User: The target is the protein-export chaperone SecB from Dyadobacter.

Target sequence: MASFRIKKVFLVESTFKLDPSVNPGESVEFTLEVVMTNRQTVDETMIISVEVNVNGFGADRIDLLQMAVRMDGLFDLESDLPGPNEDYLANVNAPAIIYPFIREHIASITAKSGIEAILLPPFNFVEQYQKMQERIDAEGEK

Starting minibinder: SFKERIGFMPPELLKDKDGNEKVLLHAVIRRPKEDEEIDEEEFEENAEKLYEESIERWRKRLQQ

Predicted complex (target, then binder):
């Protein structure tokens, strides 16, 4: 069986800025950006980065909260065994491992803040990959 | 206020100036107050607007 082993997941960037005029316990509505990079494989180690931006807003104000969190994952590829292709591992397996750490980090920070804590929604990386492949196929051929 | 309304948008493939690929996933999260009804058409229109703005921002950023 092919394996894809986690070596390390580590924090690269964490920023948090909250408007000081926010009411204690205020529930902030937000946009979520998750940006993934398929990085180079070096000596059979795959490096995947996941950046998350949260931009929070209220009823009449749009810059209440700004968060940016990046985590990188290092993964060993066991090339001697059959398994999913590298593209699938980079766009599905690795982000699925990294993103929950980012979710916990944001929940922890926002729980310490003046707003109602934010637990980011889960993403279905299999579904997202499938949708992206369908889009690529449609654009690439007749 | 128990029920979040989450608008997941389609994934977008972005490229930087060197041709490196990045995948953008985007969502908008509304957290309605108790007894608040969300106008679904308004929510979806706003979510799409925010998504388009996000893509434009990232395309400009990645070309710098």
């Amino acid at each position: 069986m092919a394996s894809f082993r986690i070596k390390k997941v580590f924090l690269v960037e964490s920023t948090f800025k909250l408007d000081p005029s926010v009411n204690p316990g205020e529930s902030v509505e937000f946009t979520l950006e998750v940006v993934m990079t398929n990085r180079q494989t070096v000596d059979e180690t795959m490096i995947i980065s996941v950046e998350v931006n949260v931009n929070g807003f209220g009823a009449d104000r749009i810059d209440l909260l700004q968060m940016a969190v990046r985590m990188d994952g290092l993964f060993d590829l066991e090339s001697d065994l059959p398994g999913p292709n590298e593209d699938y591992l980079a766009n599905v397996n690795a982000p699925a491992i990294i993103y929950p750490f980012i979710r916990e980090h944001i929940a922890s920070i926002t729980a310490k803040s003046g707003i109602e804590a934010i637990l980011l929604p889960p993403f279905n990386f299999v579904e997202q990959y499938q949708k992206m492949q369908e889009r690529i196929d449609a654009e690439g051929e007749k | 206020s128990f029920k979040e309304r989450i608008g997941f948008m389609p994934p977008e493939l972005l490229k930087d100036k060197d041709g490196n690929e990045k995948v953008l996933l985007h969502a908008v999260i509304r957290r309605p107050k108790e007894d608040e009804e969300i106008d679904e058409e308004e929510f979806e229109e706003n979510a799409e607007k925010l998504y388009e703005e996000s893509i434009e921002r990232w395309r400009k950023r990645l070309q710098q």

All structures and binding effects here are predicted from computer models, not measured.

The first step is L25N with A27D. Binder L25 packs against target V34, M36, F123, F125 and Q128, while binder A27 pairs backbones with target L32. Would these changes likely compromise the binder's hold?

Expert: Yes, likely severely. No reliable pose emerges, so the new contacts are unknown. Polar side chains probably suit this largely hydrophobic surface poorly. The starting sequence remains the working design.

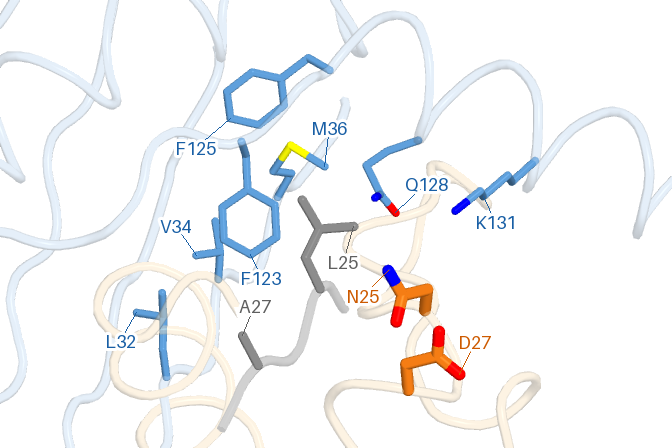
L25N and A27D laid onto the earlier pose near target L32, V34 and F123, with old side chains gray, new ones orange and target residues blue. Here and below, any dashes link polar atoms that lie close in one sampled model; the text goes by what most predictions agree on, which may be fewer bonds.

User: Binder L24 rests against target E33, and binder R57 forms a salt bridge with it. With L24E and R57W, would you expect a stronger or weaker binder?

Expert: Much weaker, by prediction, and without a dependable pose. Placing a negative charge near target E33 while removing its positive partner plausibly causes repulsion.

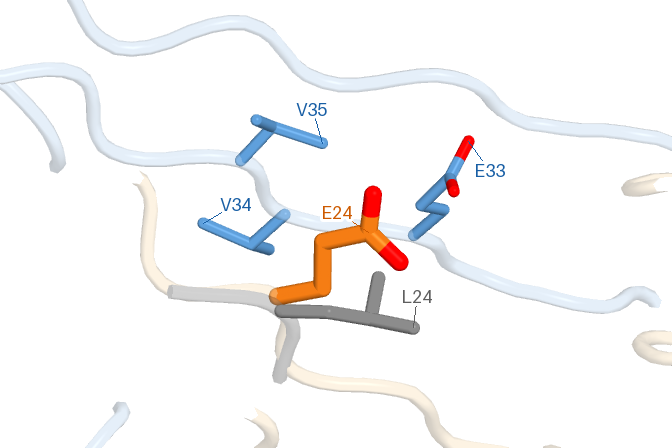
L24E beside target E33, V34 and V35.

User: L25F and A27L revisit the binder positions paired with target V34 and L32. In the model, do they tighten or loosen the complex?

Expert: They loosen the modelled complex greatly. Binder F25 keeps the leucine's partners and L27 adds packing on target L32, P121 and F123, but binder F8 loses target P121. Two larger side chains may crowd this patch.

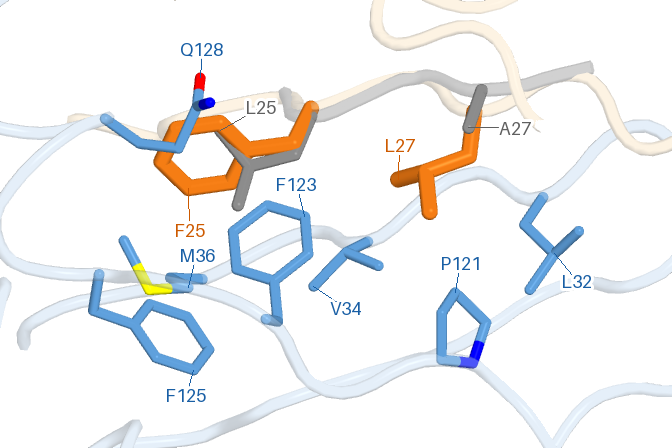
L25F and A27L among target L32, V34, P121 and F123.

User: Would L25Y, in the target's hydrophobic patch, and R57P, at the salt bridge to target E33, likely compromise the hold?

Expert: Yes, the predicted loss is large. Binder Y25 misses target F125, binder P57 makes no lasting contact, and binder F8 and I29 leave target P121. Tyrosine may fit poorly, and proline may distort the binder's helix as well as removing the charge.

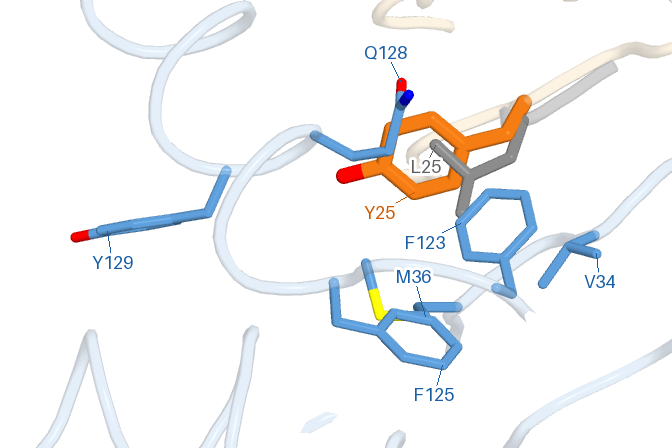
L25Y with target V34, M36, F123 and F125.

User: Binder P11, in a loop, lies against Q128, K131 and M132 of a target helix, and binder L24 touches target E33. Would you expect P11A with L24A to bind more strongly or weakly?

Expert: Far more weakly, in the prediction. Binder A11 keeps only a backbone hydrogen bond to target R135, and A24 just grazes target V34 and V35. Binder E12 also loses its salt bridge to target R135. The alanines probably offer too little surface for packing.

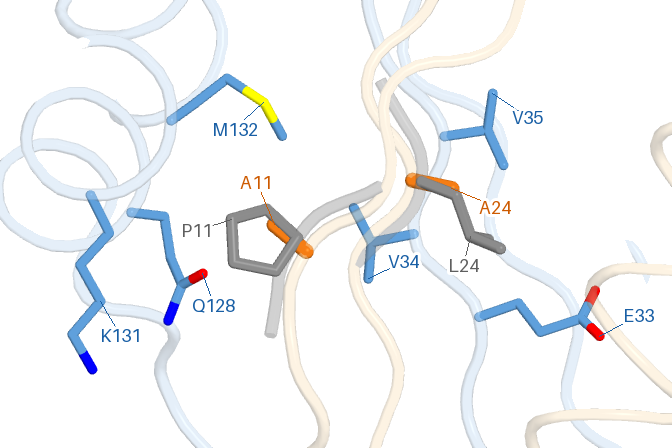
P11A and L24A with target E33, V35, Q128 and M132.

User: P11Y alters that same proline and comes with R31H. Binder R31 forms a salt bridge with target E116 and hydrogen bonds with target S27 and the backbones of V28 and A117. Does the modelled complex tighten or loosen?

Expert: It loosens sharply in the model. Binder H31 trades that whole network for packing on target F30. Binder Y11 packs only on target M132, which binder L13 no longer touches. Histidine likely lacks arginine's reach and charge, though either change could dominate.

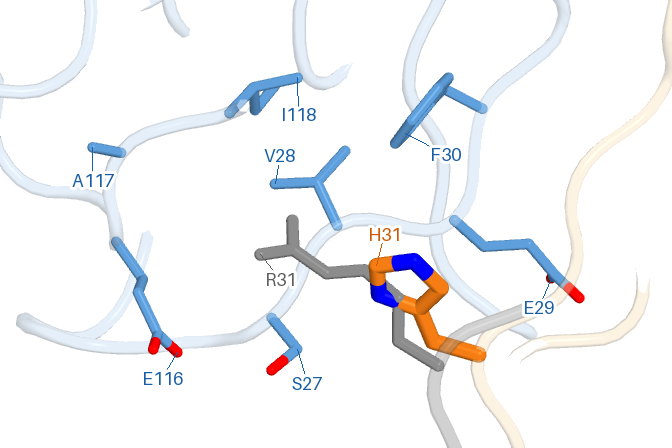
R31H near target S27, F30, E116 and A117.

User: Would P11V, facing the target helix, and H26K, where the histidine leans on target T31, likely compromise the hold?

Expert: Yes, likely by a wide margin. Binder V11 retains target M132 and R135 but loses Q128 and K131. Binder K26 only brushes target L32 and E33, and binder L50 also comes off target T31. Thinner packing at both sites may be responsible.

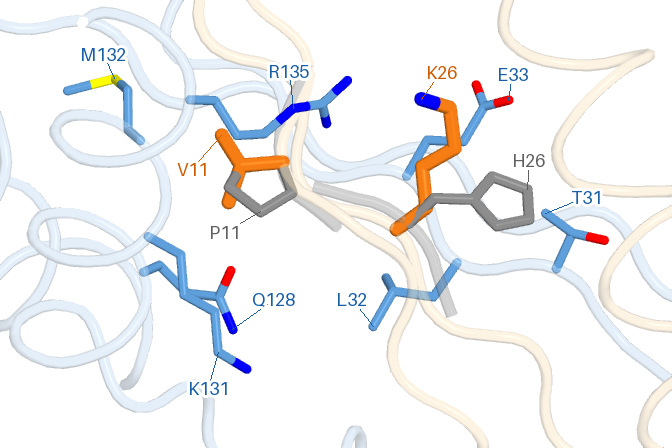
P11V and H26K with target T31, E33, Q128 and M132.

User: Now P11V comes with K22T. Binder K22 packs on target V35 and hydrogen-bonds to T37. Would you predict a stronger or weaker binder?

Expert: Weaker, though the predicted drop is smaller than in the previous step. Binder T22 keeps the bond to target T37 but loses V35, and binder V11 again misses target K131. A backbone bond appears between binder E21 and target N38. Proline's rigid ring may fit the helix better than valine does.

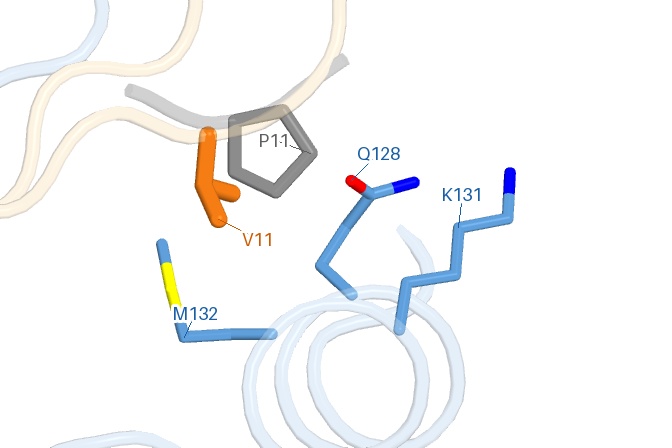
P11V against target Q128, K131 and M132.

User: Binder I29 packs on target F30 and P121, and binder S54 hydrogen-bonds to target E33. In the model, do I29T and S54V tighten or loosen the complex?

Expert: They loosen the modelled complex. Binder T29 adds a hydrogen bond to the backbone of target F30 but gives up P121, while binder V54 touches target E33 without bonding. Each swap seems to mismatch its surroundings, putting a polar group by hydrophobic rings and a nonpolar one by a charge.

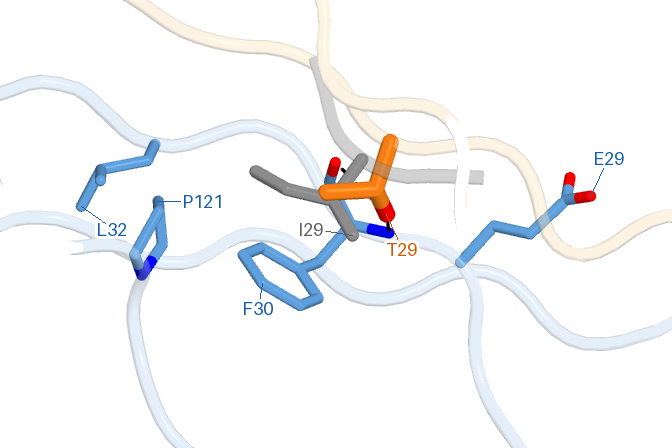
I29T near target F30, L32 and P121.

User: I29R replaces the same isoleucine, alongside W58F. Binder W58 hydrogen-bonds to target E33 and rests on V35. Is the expected result stronger or weaker?

Expert: Weaker binding is expected. Binder R29 reaches the backbone of target V28 but, like threonine, loses P121. Binder F58 packs on target E33 and V35 yet cannot donate tryptophan's hydrogen bond. As before, lost hydrophobic packing and a lost bond to target E33 could both contribute.

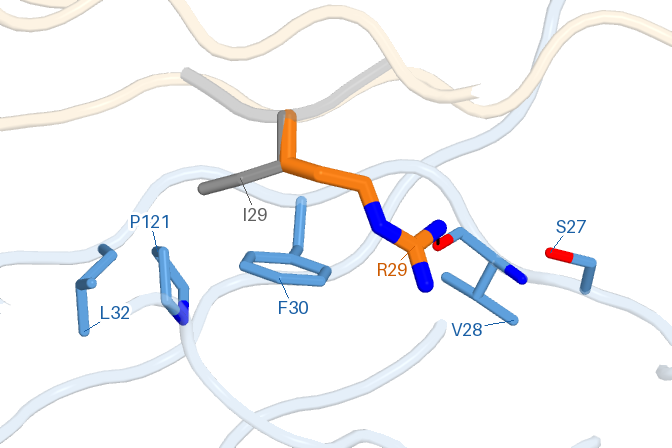
I29R with target V28, F30 and P121.

User: Binder E21 skims target M36, T37 and N38, while binder V23 packs and pairs backbones with target M36. Would E21L with V23A likely compromise the hold?

Expert: Unlikely; the predicted hold stays about the same. Binder A23 loses target M36 but meets M132, and binder L21 reaches target I136. New hydrophobic contact with the helix may offset the loss along the strand. Neither change is carried forward.

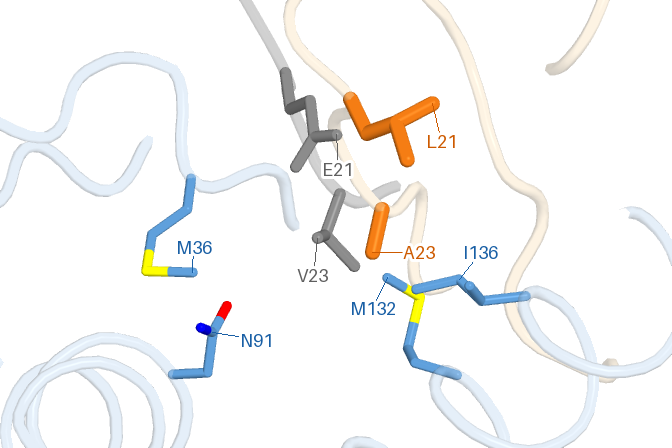
V23A and E21L near target M36, M132 and I136.

User: P11Q replaces the proline on the target helix, and A27L the alanine paired with target L32. Would you predict stronger or weaker binding?

Expert: Weaker, the model suggests. Binder Q11 keeps the backbone bond to target R135 but none of the packing. Binder L27 again reaches target L32, P121 and F123, while binder L25 loses target F125 and binder I29 loses target P121. In both steps containing it, L27 may gain contacts at its neighbours' expense.

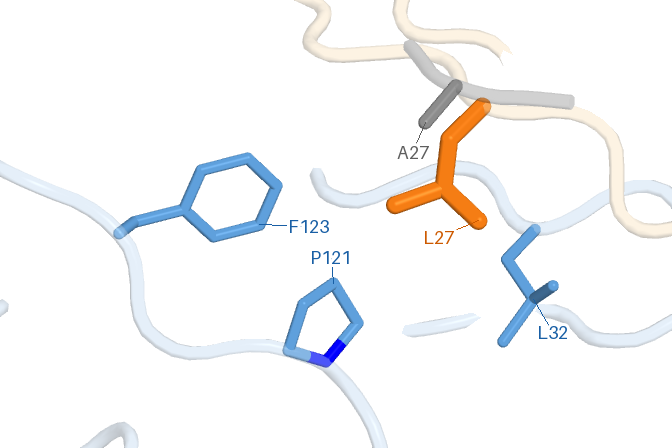
A27L beside target L32, P121 and F123.

User: Binder E12 forms a salt bridge with target R135, and binder K22 contacts target V35 and T37. In the model, do E12V and K22H tighten or loosen the complex?

Expert: They tighten the modelled complex, and both enter the working design. Binder H22 leaves target V35 but now packs on T37 as well as bonding to it. Binder V12 hardly touches target R135. The histidine may fit more snugly, and exposed salt bridges often contribute little, but neither change can be credited alone.

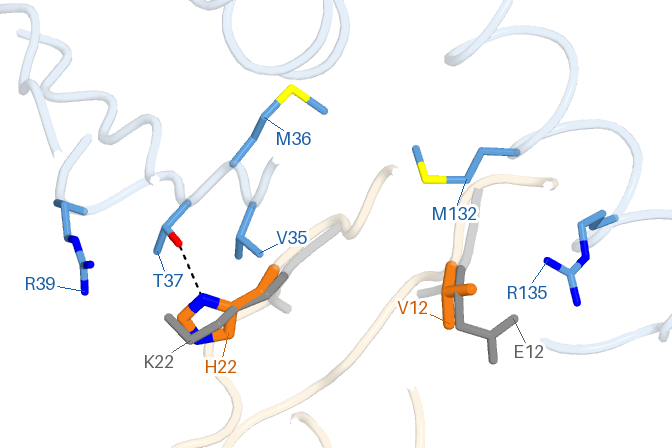
K22H and E12V with target V35, T37 and R135.

User: In this working design, binder H22 sits on target T37, and binder H26 lightly touches target T31, L32 and E33. Would H22Y with H26F likely compromise the hold?

Expert: Yes, likely drastically. No trustworthy pose is found, so contacts cannot explain the loss. The larger rings may not fit where the histidines do.

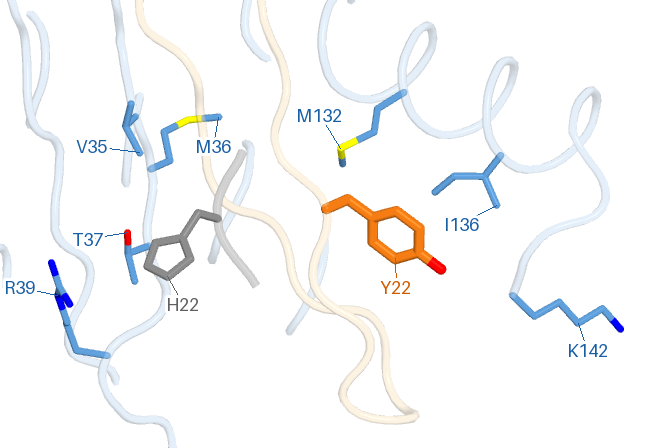
H22Y laid onto the earlier pose near target V35, M36 and T37.

User: Binder L24 touches target E33, and binder L25 fills the patch around target V34, M36 and F123. With L24F and L25A, would you expect a stronger or weaker binder?

Expert: Weaker, by prediction. Binder F24 adds target V35, but binder A25, though still paired with the backbone of target V34, packs only on F123. Underfilling the patch probably costs more than the phenylalanine returns.

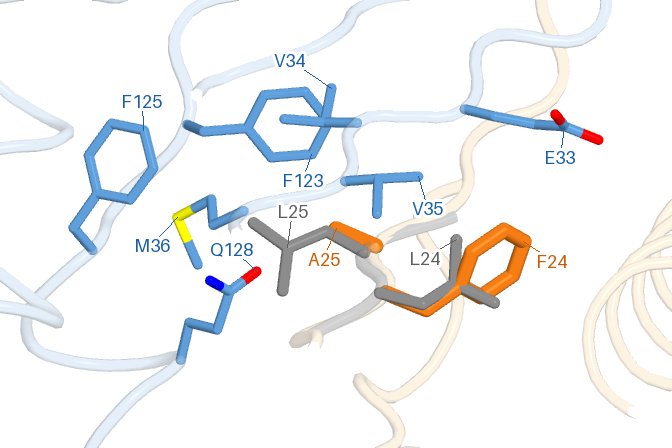
L25A and L24F with target E33, V34, V35 and F123.

User: Binder E21 has only glancing contact with target M36, T37 and N38, as does binder P32 with target E29. Do E21N and P32A tighten or loosen the modelled complex?

Expert: They tighten it in the model and join the working design. Binder N21 merely grazes target M36 and T37, and binder A32 grazes target S27. Elsewhere, binder F2 gains packing on target G25, and binder S54 on target E33. The changed residues' own contacts do not explain the gain; removing proline may let the strand settle differently.

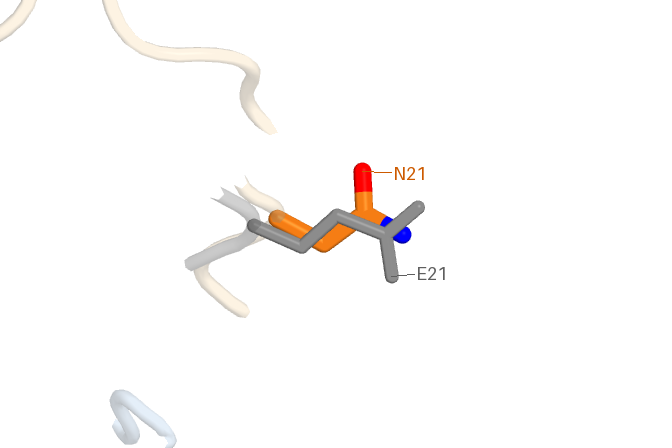
E21N, with no target residue close enough to be drawn.

User: Which design comes out best overall?

Expert: The one carrying E12V, E21N, K22H and P32A, which has a confidently modelled interface and is predicted to bind far better than the start.

Its sequence: SFKERIGFMPPVLLKDKDGNNHVLLHAVIRRAKEDEEIDEEEFEENAEKLYEESIERWRKRLQQ

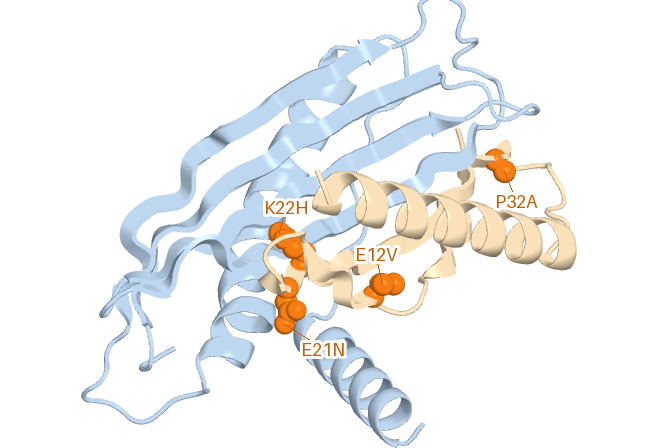
The whole final complex, with the target pale blue, the binder pale orange and side chains that differ from the start as orange spheres.

User: What does this target want from a binder?

Expert: The predictions favor a strand whose positions 23, 25, 27 and 29 pair backbones with target M36, V34, L32 and F30. Because changes come in pairs, individual preferences are inferences. On the binder, they point to leucine at 25, a small residue at 27, and hydrophobic I29 joining F8 on target P121. They also favor binder P11 against the target helix, H22 on target T37, R31 reaching target E116, and S54, R57 and W58 as polar partners for target E33.

The predicted gains come at the edges, from binder V12 with H22 and N21 with A32. The models disfavor designs that shrink or enlarge binder L25, put polar groups at 25 or 29, add bulk or charge at 27, replace P11, enlarge both histidines, or strip target E33 of a bonding partner.